Interviewer: The target is a DUF4248 domain-containing protein from Bacteroidaceae: MIQEEKAFIIKAYDKAELAELYSPGRTAAAALQTLYRWMQRNMPLQKELNEAGYNKYRHSFLKHEVAIIVKHLGEP

The starting antibody Fv, numbered sequentially along each chain, is: VH: QVQLVQSGAEVKKPGASVKVSCKASGYDFTLYEMHWVRQAPGQGLEWMGYIDLSNGETKYNEKFRGKATMTSDTSASTAYMELSSLRSDDTAVYYCARDPFFDTGLDYWGQGTTVTVSS VL: DIVMTQSPSTLSASVGDRVTITCKASQDIDFSLAWYQQKPGKAPKLLISDAASLESGVPSRFSGSGSGTEFTLTISSLQPDDFATYFCQQGGEEQYTFGQGTKLEIK

Predicted starting complex, target first:
């Protein structure tokens, strides 16, 4: 019997997609709310994303932005 | 506690200019955008634009391009909006409001600055 | 520009009523919708971010729902403090737009 575990990969993600990985089993809206709340409370994360040129209006996180998020929040 | 404190009410004649200030406290000023919103008497809210407080870049509602100029002084944690060539229809309350880094919504607002333009 | 159409323009209701205000976007804005309350002579107050996210200190009788192009604000049991004007606002692009507002009045 082969048990498959999802391995998290640092790559670009749609924002809702990454949020759902951090909050499995929730709607996209609830998952985004949770992820944004965690990120908003993490000032070092915000500063590092700003320095990396994070664009709030882009629908996805870029690979290097995902690396920053995982660095501060841990893997989903 | 986050606070945005705006400069006081102004009464101006047509053709003059006015500069409204918005002093921020209680957070890292450069991590947020500062938006400006106006409300003419008895009217709804009208978005004017923002300034990115990390780099000074601006985005204007095209209606206000050439009318409004948004600037900042990061050492004073203060954003400014200047209105030029004032006309009577520029009479309104002008608000500054902070845009959070991730989610949608202007989460903290200044108390508003009433600008009255009358001959 | 993304046009936000709010309905109704005026709503009369009594304390204890359940009220619903609707906001329609001219194009898909996903979840990027905020709701504000404004009382006369005061700055707007953010109630709800990202369509459904209740802001800290906002009573739980307020709720938001929707995605894409149609959104609602619901007050489950109207209180005297809730008589105000309500605005929706889209943040799906850099240029924000507000709905024209809904005035909620005592019946």
């Amino acid at each position: 019997m082969i048990q498959e575990e999802k391995a998290f990969i640092i790559k670009a993600y749609d924002k809702a997609e990454l949020a759902e990985l951090y909050s499995p089993g929730r709607t996209a809206a609830a998952a985004l709310q949770t992820l944004y709340r965690w990120m908003q409370r993490n000032m070092p994360l915000q500063k590092e994303l700003n320095e990396a040129g994070y664009n709030k209006y882009r629908h996805s996180f870029l690979k290097h932005e995902v690396a920053i998020i995982v660095k501060h929040l841990g893997e989903p | 506690q986050v606070q945005l404190v705006q400069s006081g009410a102004e009464v101006k004649k047509p053709g003059a200019s006015v500069k409204v200030s918005c002093k921020a406290s209680g957070y890292d000023f450069t991590l947020y955008e500062m938006h400006w919103v106006r409300q003419a008497p008895g009217q709804g809210l009208e978005w004017m634009g923002y300034i990115d407080l990390s780099n000074g870049e601006t985005k204007y509602n095209e209606k206000f391009r050439g009318k409004a100029t948004m600037t900042s002084d990061t050492s004073a944690s203060t954003a400014y909006m200047e209105l030029s060539s004032l006309r009577s229809d520029d009479t309104a309350v002008y608000y500054c409001a902070r845009d959070p880094f991730f989610d949608t919504g202007l989460d903290y607002w200044g108390q508003g600055t009433t600008v009255t333009v009358s001959s | 520009d993304i046009v936000m159409t709010q309905s109704p323009s005026t709503l009369s209701a009594s304390v204890g009523d359940r009220v619903t205000i609707t906001c329609k976007a001219s194009q898909d804005i996903d979840f990027s919708l905020a709701w504000y309350q404004q009382k006369p002579g005061k700055a707007p107050k953010l109630l709800i971010s990202d369509a459904a996210s209740l802001e800290s200190g906002v009573p739980s009788r307020f709720s938001g729902s929707g995605s894409g192009t149609e959104f609602t604000l619901t007050i489950s049991s109207l209180q005297p403090d809730d008589f105000a004007t309500y605005f929706c606002q889209q943040g799906g692009e850099e240029q924000y737009t507000f709905g024209q507002g809904t005035k909620l009045e005592i019946k």

Designer: All structures and binding changes here are computational predictions, not observations.

Interviewer: What comes of heavy-chain H:p.Phe102Val with light-chain L:p.Leu54Ser?

Designer: The variant is a poorer predicted binder. H:Phe102 nestles among target Tyr36, Met39, Gln40, Gln46, Leu49 and Tyr54 (target residues carry no prefix), while L:Leu54 only grazes Arg37. Valine probably underfills that pocket, but the variant cannot be placed reliably.

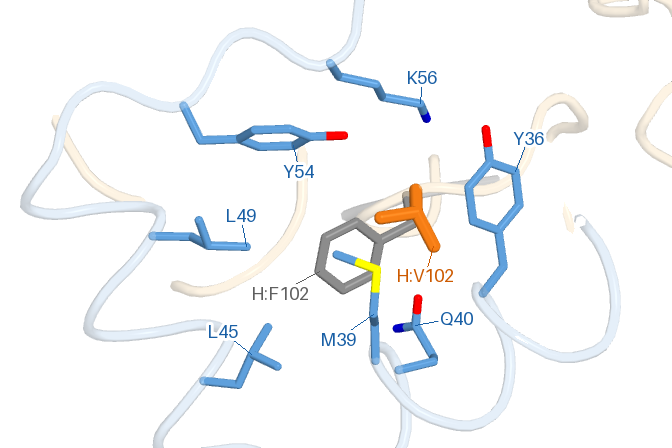
H:p.Phe102Val, with the old side chain gray, the new one orange, and target residues including Tyr36, Met39 and Leu49 blue. In every panel, a dashed line is a polar contact in that particular model; the text follows the consensus of the predictions, so the two can differ.

Interviewer: And H:p.Leu31Phe?

Designer: It is expected to be a stronger binder and becomes the incumbent. The ring keeps leucine's packing against Met43 and Gln46, Lys47 contact goes, and the backbone hydrogen-bonds to Gln46. Aromatic packing beside methionine may outweigh the losses, which include H:Asp28's salt bridge to Lys47.

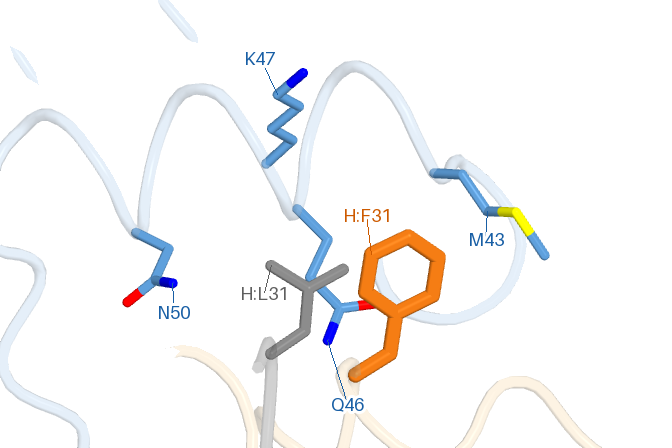
H:p.Leu31Phe beside target Met43, Gln46 and Lys47.

Interviewer: Suppose the reversal, H:p.Phe31Leu, accompanies H:p.Phe101Ile?

Designer: That gives a poorer predicted binder. H:Leu31 lacks the backbone bond to Gln46, and H:Ile101 keeps Gln46 and Tyr54 but loses Asn50. Undoing a favorable substitution probably contributes, so isoleucine's share is unclear.

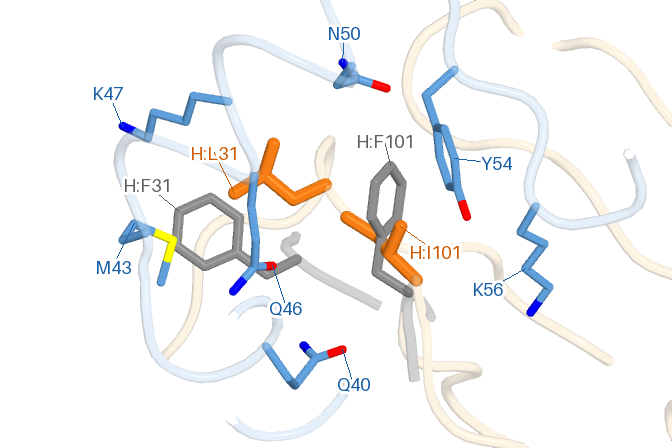
H:p.Phe101Ile and H:p.Phe31Leu with target Met43, Gln46, Asn50 and Tyr54.

Interviewer: What about L:p.Leu54Gln with L:p.Gly92Ile?

Designer: A weaker binder is expected. L:Gln54 gives up faint contacts with Gln33 and Arg37, and L:Ile92 rests against His59 where glycine brushed Tyr57. H:Phe31 also loses its backbone bond to Gln46, a possible cost.

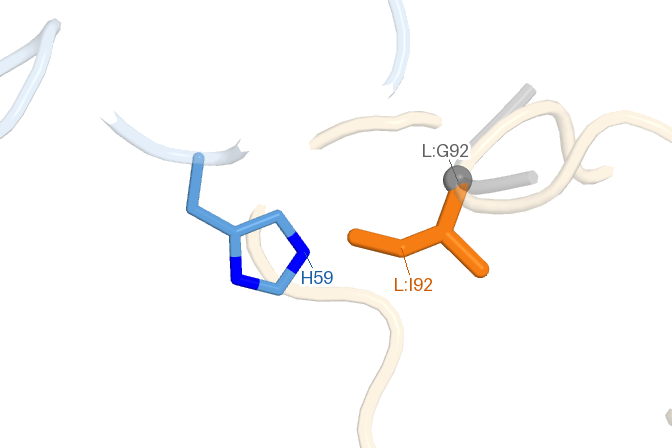
L:p.Gly92Ile beside target His59.

Interviewer: How do L:p.Ser53His and L:p.Tyr96Ser fare?

Designer: Together they make a poorer predicted binder. Histidine retains Gln33 packing and adds a hydrogen bond to Arg37, but L:Ser96 loses tyrosine's packing and hydrogen bond with Tyr57. Removing that aromatic partner plausibly hurts, though neither substitution is isolated.

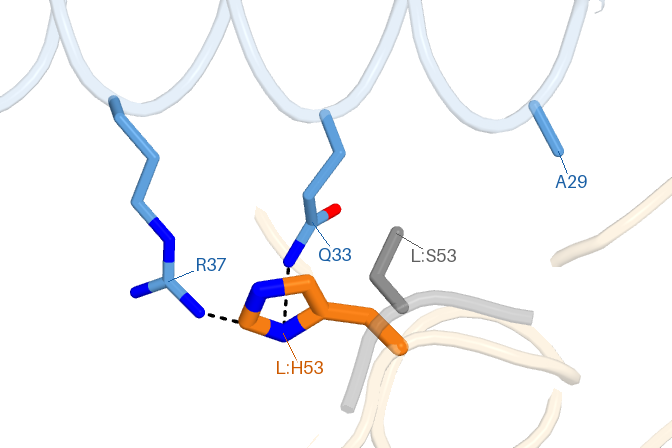
L:p.Ser53His with target Ala29, Gln33 and Arg37.

Interviewer: And L:p.Ser53Leu alone?

Designer: It is expected to be a weaker binder. Leucine reaches Ala29 as well as Gln33, while L:Asp50 loses its packing against Tyr36. A small polar side chain may fit better beside Gln33.

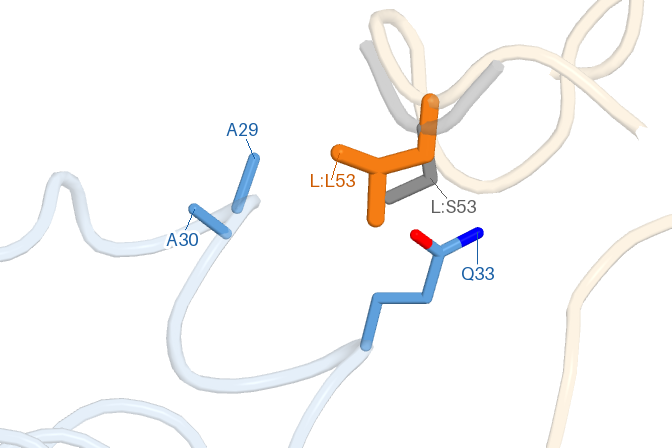
L:p.Ser53Leu near target Ala29, Ala30 and Gln33.

Interviewer: What follows from H:p.Ser54Tyr with H:p.Asp103Gly?

Designer: This is a better predicted binder, and both substitutions carry forward. Where serine skimmed Asn50, H:Tyr54 lies against Lys47. Glycine gives up aspartate's Tyr36 packing and backbone bond to Lys56, but H:Phe102 gains a backbone bond to Gln40, and L:Tyr96 switches its hydrogen bond from Tyr57 to Lys56. New packing, a more flexible loop or both could be responsible.

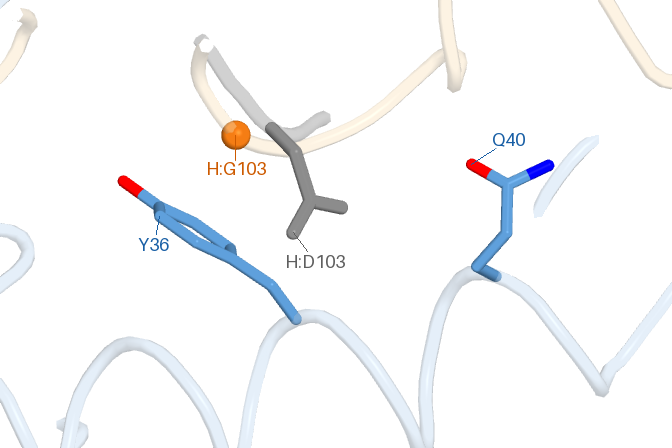
H:p.Asp103Gly beside target Tyr36 and Gln40.

Interviewer: How about H:p.Phe101Tyr with H:p.Gly103Tyr?

Designer: Predicted binding is about the same, so the incumbent stays. H:Tyr101 reproduces phenylalanine's contacts. H:Tyr103 leans on Tyr36, Arg37 and Gln40 and hydrogen-bonds to Arg37, where glycine made little contact. Losses elsewhere, including L:Asp50 against Tyr36, may cancel the gains.

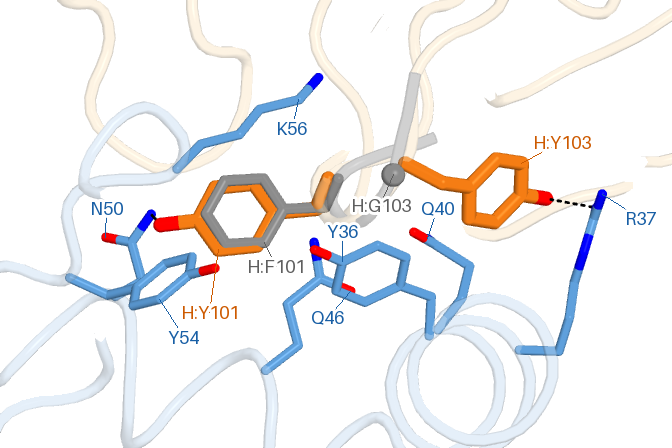
H:p.Phe101Tyr and H:p.Gly103Tyr with target Tyr36, Arg37, Gln40 and Tyr54.

Interviewer: And H:p.Phe101Ser with L:p.Phe31Ile?

Designer: The pair yields a poorer predicted binder. Serine trades packing against Gln46, Asn50 and Tyr54 for a hydrogen bond to Gln46. L:Ile31 keeps Leu32 but exchanges Ala16 and Ala28 for Ala29. Losing either ring could bury less nonpolar surface.

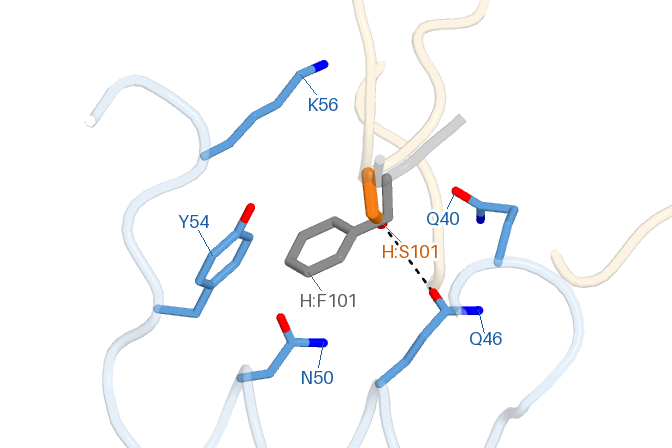
H:p.Phe101Ser among target Gln46, Asn50 and Tyr54.

Interviewer: What does L:p.Ser53Arg do?

Designer: The variant is expected to be a weaker binder. Arginine preserves serine's Gln33 packing but brings a positive charge close to Arg37, so repulsion is a likely cause.

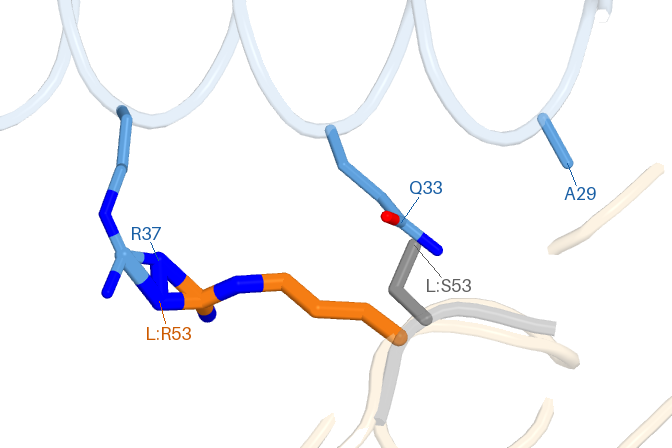
L:p.Ser53Arg near target Gln33 and Arg37.

Interviewer: What of H:p.Glu57Asn with H:p.Phe101Met?

Designer: They give a better predicted binder, the new incumbent. Flexible methionine keeps the packing against Gln46, Asn50 and Tyr54 and reaches hydrophobic Leu49, although the backbone bond to Gln40 goes. Neither H:Glu57 nor H:Asn57 contacts the target steadily, but removing a charge could still matter, so methionine cannot take sole credit.

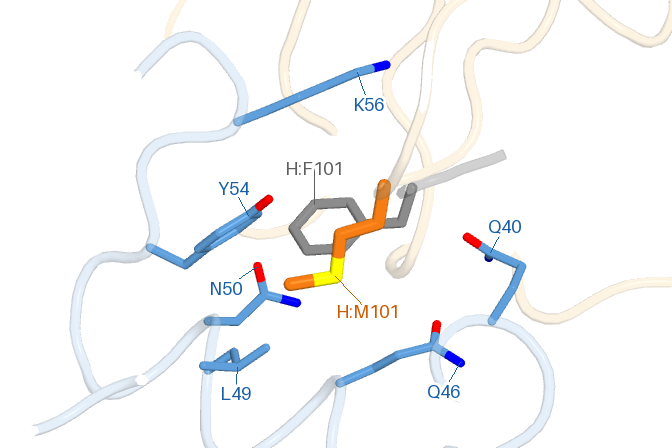
H:p.Phe101Met with target Gln46, Leu49, Asn50 and Tyr54.

Interviewer: And H:p.Tyr54Val with H:p.Phe102Thr?

Designer: A far weaker binder is expected. The substitutions remove one ring from Asn50 and another from the pocket around Met39 and Leu49. No dependable bound arrangement emerges, but small, polar threonine seems ill suited to that largely hydrophobic pocket.

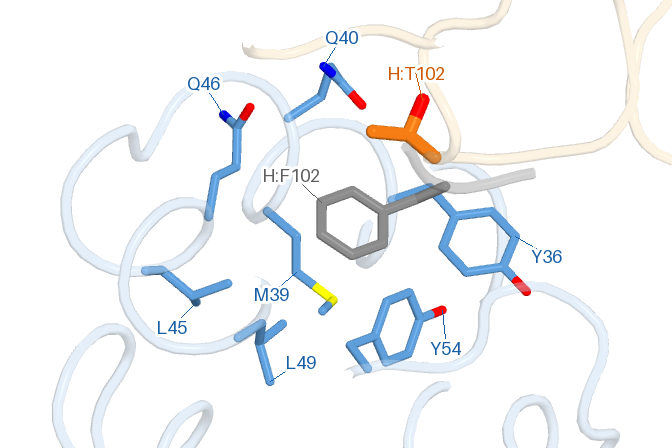
H:p.Phe102Thr laid onto the incumbent's pose, with target Tyr36, Met39 and Leu49.

Interviewer: How does H:p.Phe102Trp compare?

Designer: It is a far poorer predicted binder than the incumbent. Tryptophan keeps phenylalanine's partners and adds Leu45, while H:Met101 loses Leu49 and H:Asp28 loses Met43. The contacts hardly explain so large a drop, though the bigger ring may crowd the pocket.

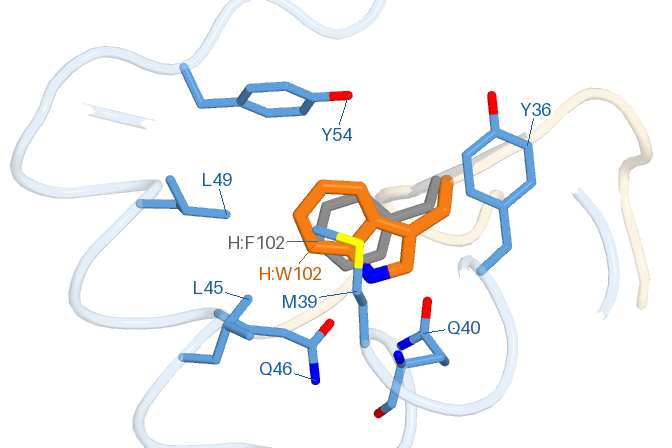
H:p.Phe102Trp among target Tyr36, Met39, Leu45 and Leu49.

Interviewer: What about H:p.Pro100Thr with H:p.Gly103Val?

Designer: That variant is expected to be a weaker binder. Both positions keep their backbone bonds to Lys56. Valine gains Tyr36 packing as L:Asp50 loses it, and H:Phe31 loses Lys47. Proline and glycine may support a loop shape that these branched residues strain.

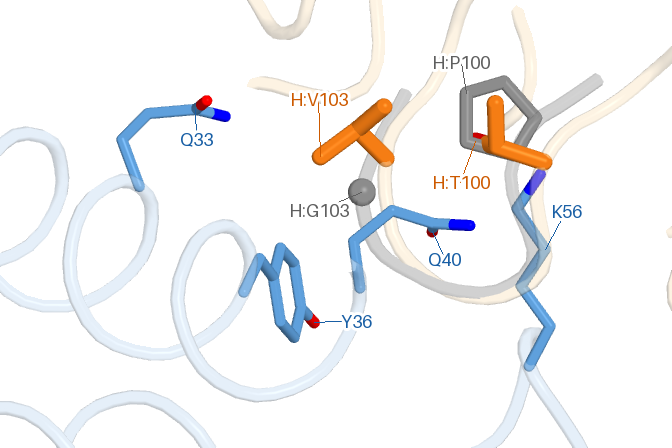
H:p.Gly103Val and H:p.Pro100Thr with target Tyr36, Gln40 and Lys56.

Interviewer: And H:p.Tyr32Gly with L:p.Glu93Thr?

Designer: The result is a better predicted binder, and both are kept. Glycine abandons tyrosine's packing and hydrogen bond with Gln40, while L:Thr93, like glutamate, only brushes Tyr57. Backbone bonds appear from H:Thr30 to Asn50 and from H:Met101 to Tyr54, although H:Met101 loses Leu49. The substituted residues' own contacts do not explain the gain; perhaps the loops settle differently.

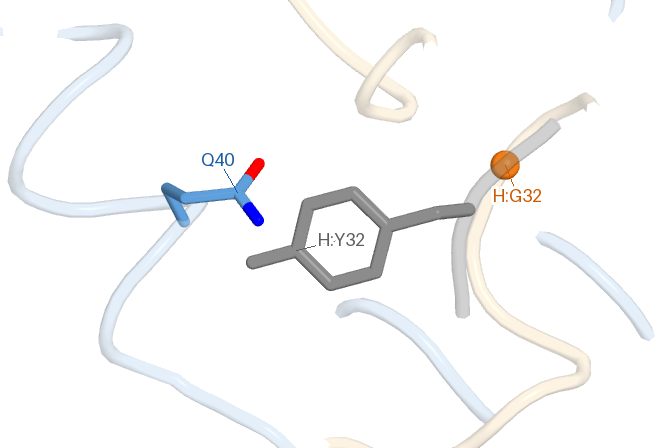
H:p.Tyr32Gly beside target Gln40.

Interviewer: Which design is best overall?

Designer: This last incumbent, expected to be a far stronger binder than the start. It carries H:p.Leu31Phe, H:p.Tyr32Gly, H:p.Ser54Tyr, H:p.Glu57Asn, H:p.Phe101Met, H:p.Asp103Gly and L:p.Glu93Thr.

Its sequence is: VH: QVQLVQSGAEVKKPGASVKVSCKASGYDFTFGEMHWVRQAPGQGLEWMGYIDLYNGNTKYNEKFRGKATMTSDTSASTAYMELSSLRSDDTAVYYCARDPMFGTGLDYWGQGTTVTVSS VL: DIVMTQSPSTLSASVGDRVTITCKASQDIDFSLAWYQQKPGKAPKLLISDAASLESGVPSRFSGSGSGTEFTLTISSLQPDDFATYFCQQGGTEQYTFGQGTKLEIK

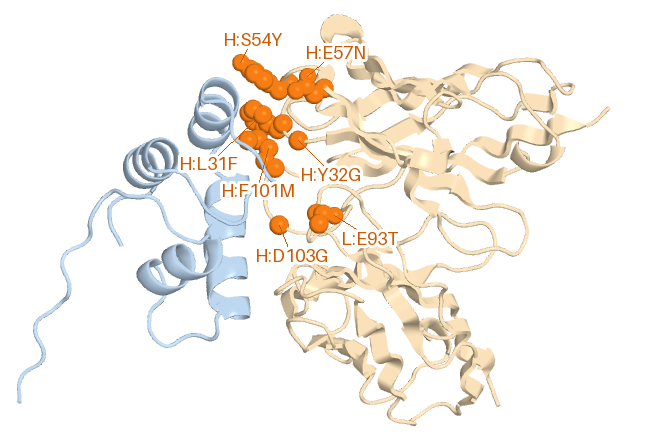
The final complex, with the target pale blue, the binder pale orange and side chains that differ from the start as orange spheres.

Interviewer: What does this target want from a binder?

Designer: The predictions favor H:Phe102 in the pocket lined by Tyr36, Met39, Leu49 and Tyr54, H:Phe31 against Met43 and Gln46, and small, polar L:Ser53 beside Gln33. With evidence only from paired substitutions, they also favor a sizeable hydrophobic residue such as H:Met101, aromatic H:Tyr54, and the compact H:Gly32 and H:Gly103.

In the modelled interface, Lys56 takes a salt bridge from H:Asp99 and backbone bonds from H:Pro100 and H:Gly103, while Tyr57 takes packing and hydrogen bonds from H:Glu33 and L:Tyr96. The predictions argue against shrinking or enlarging H:Phe102, putting positive charge beside Arg37, and adding bulk merely to gain contacts.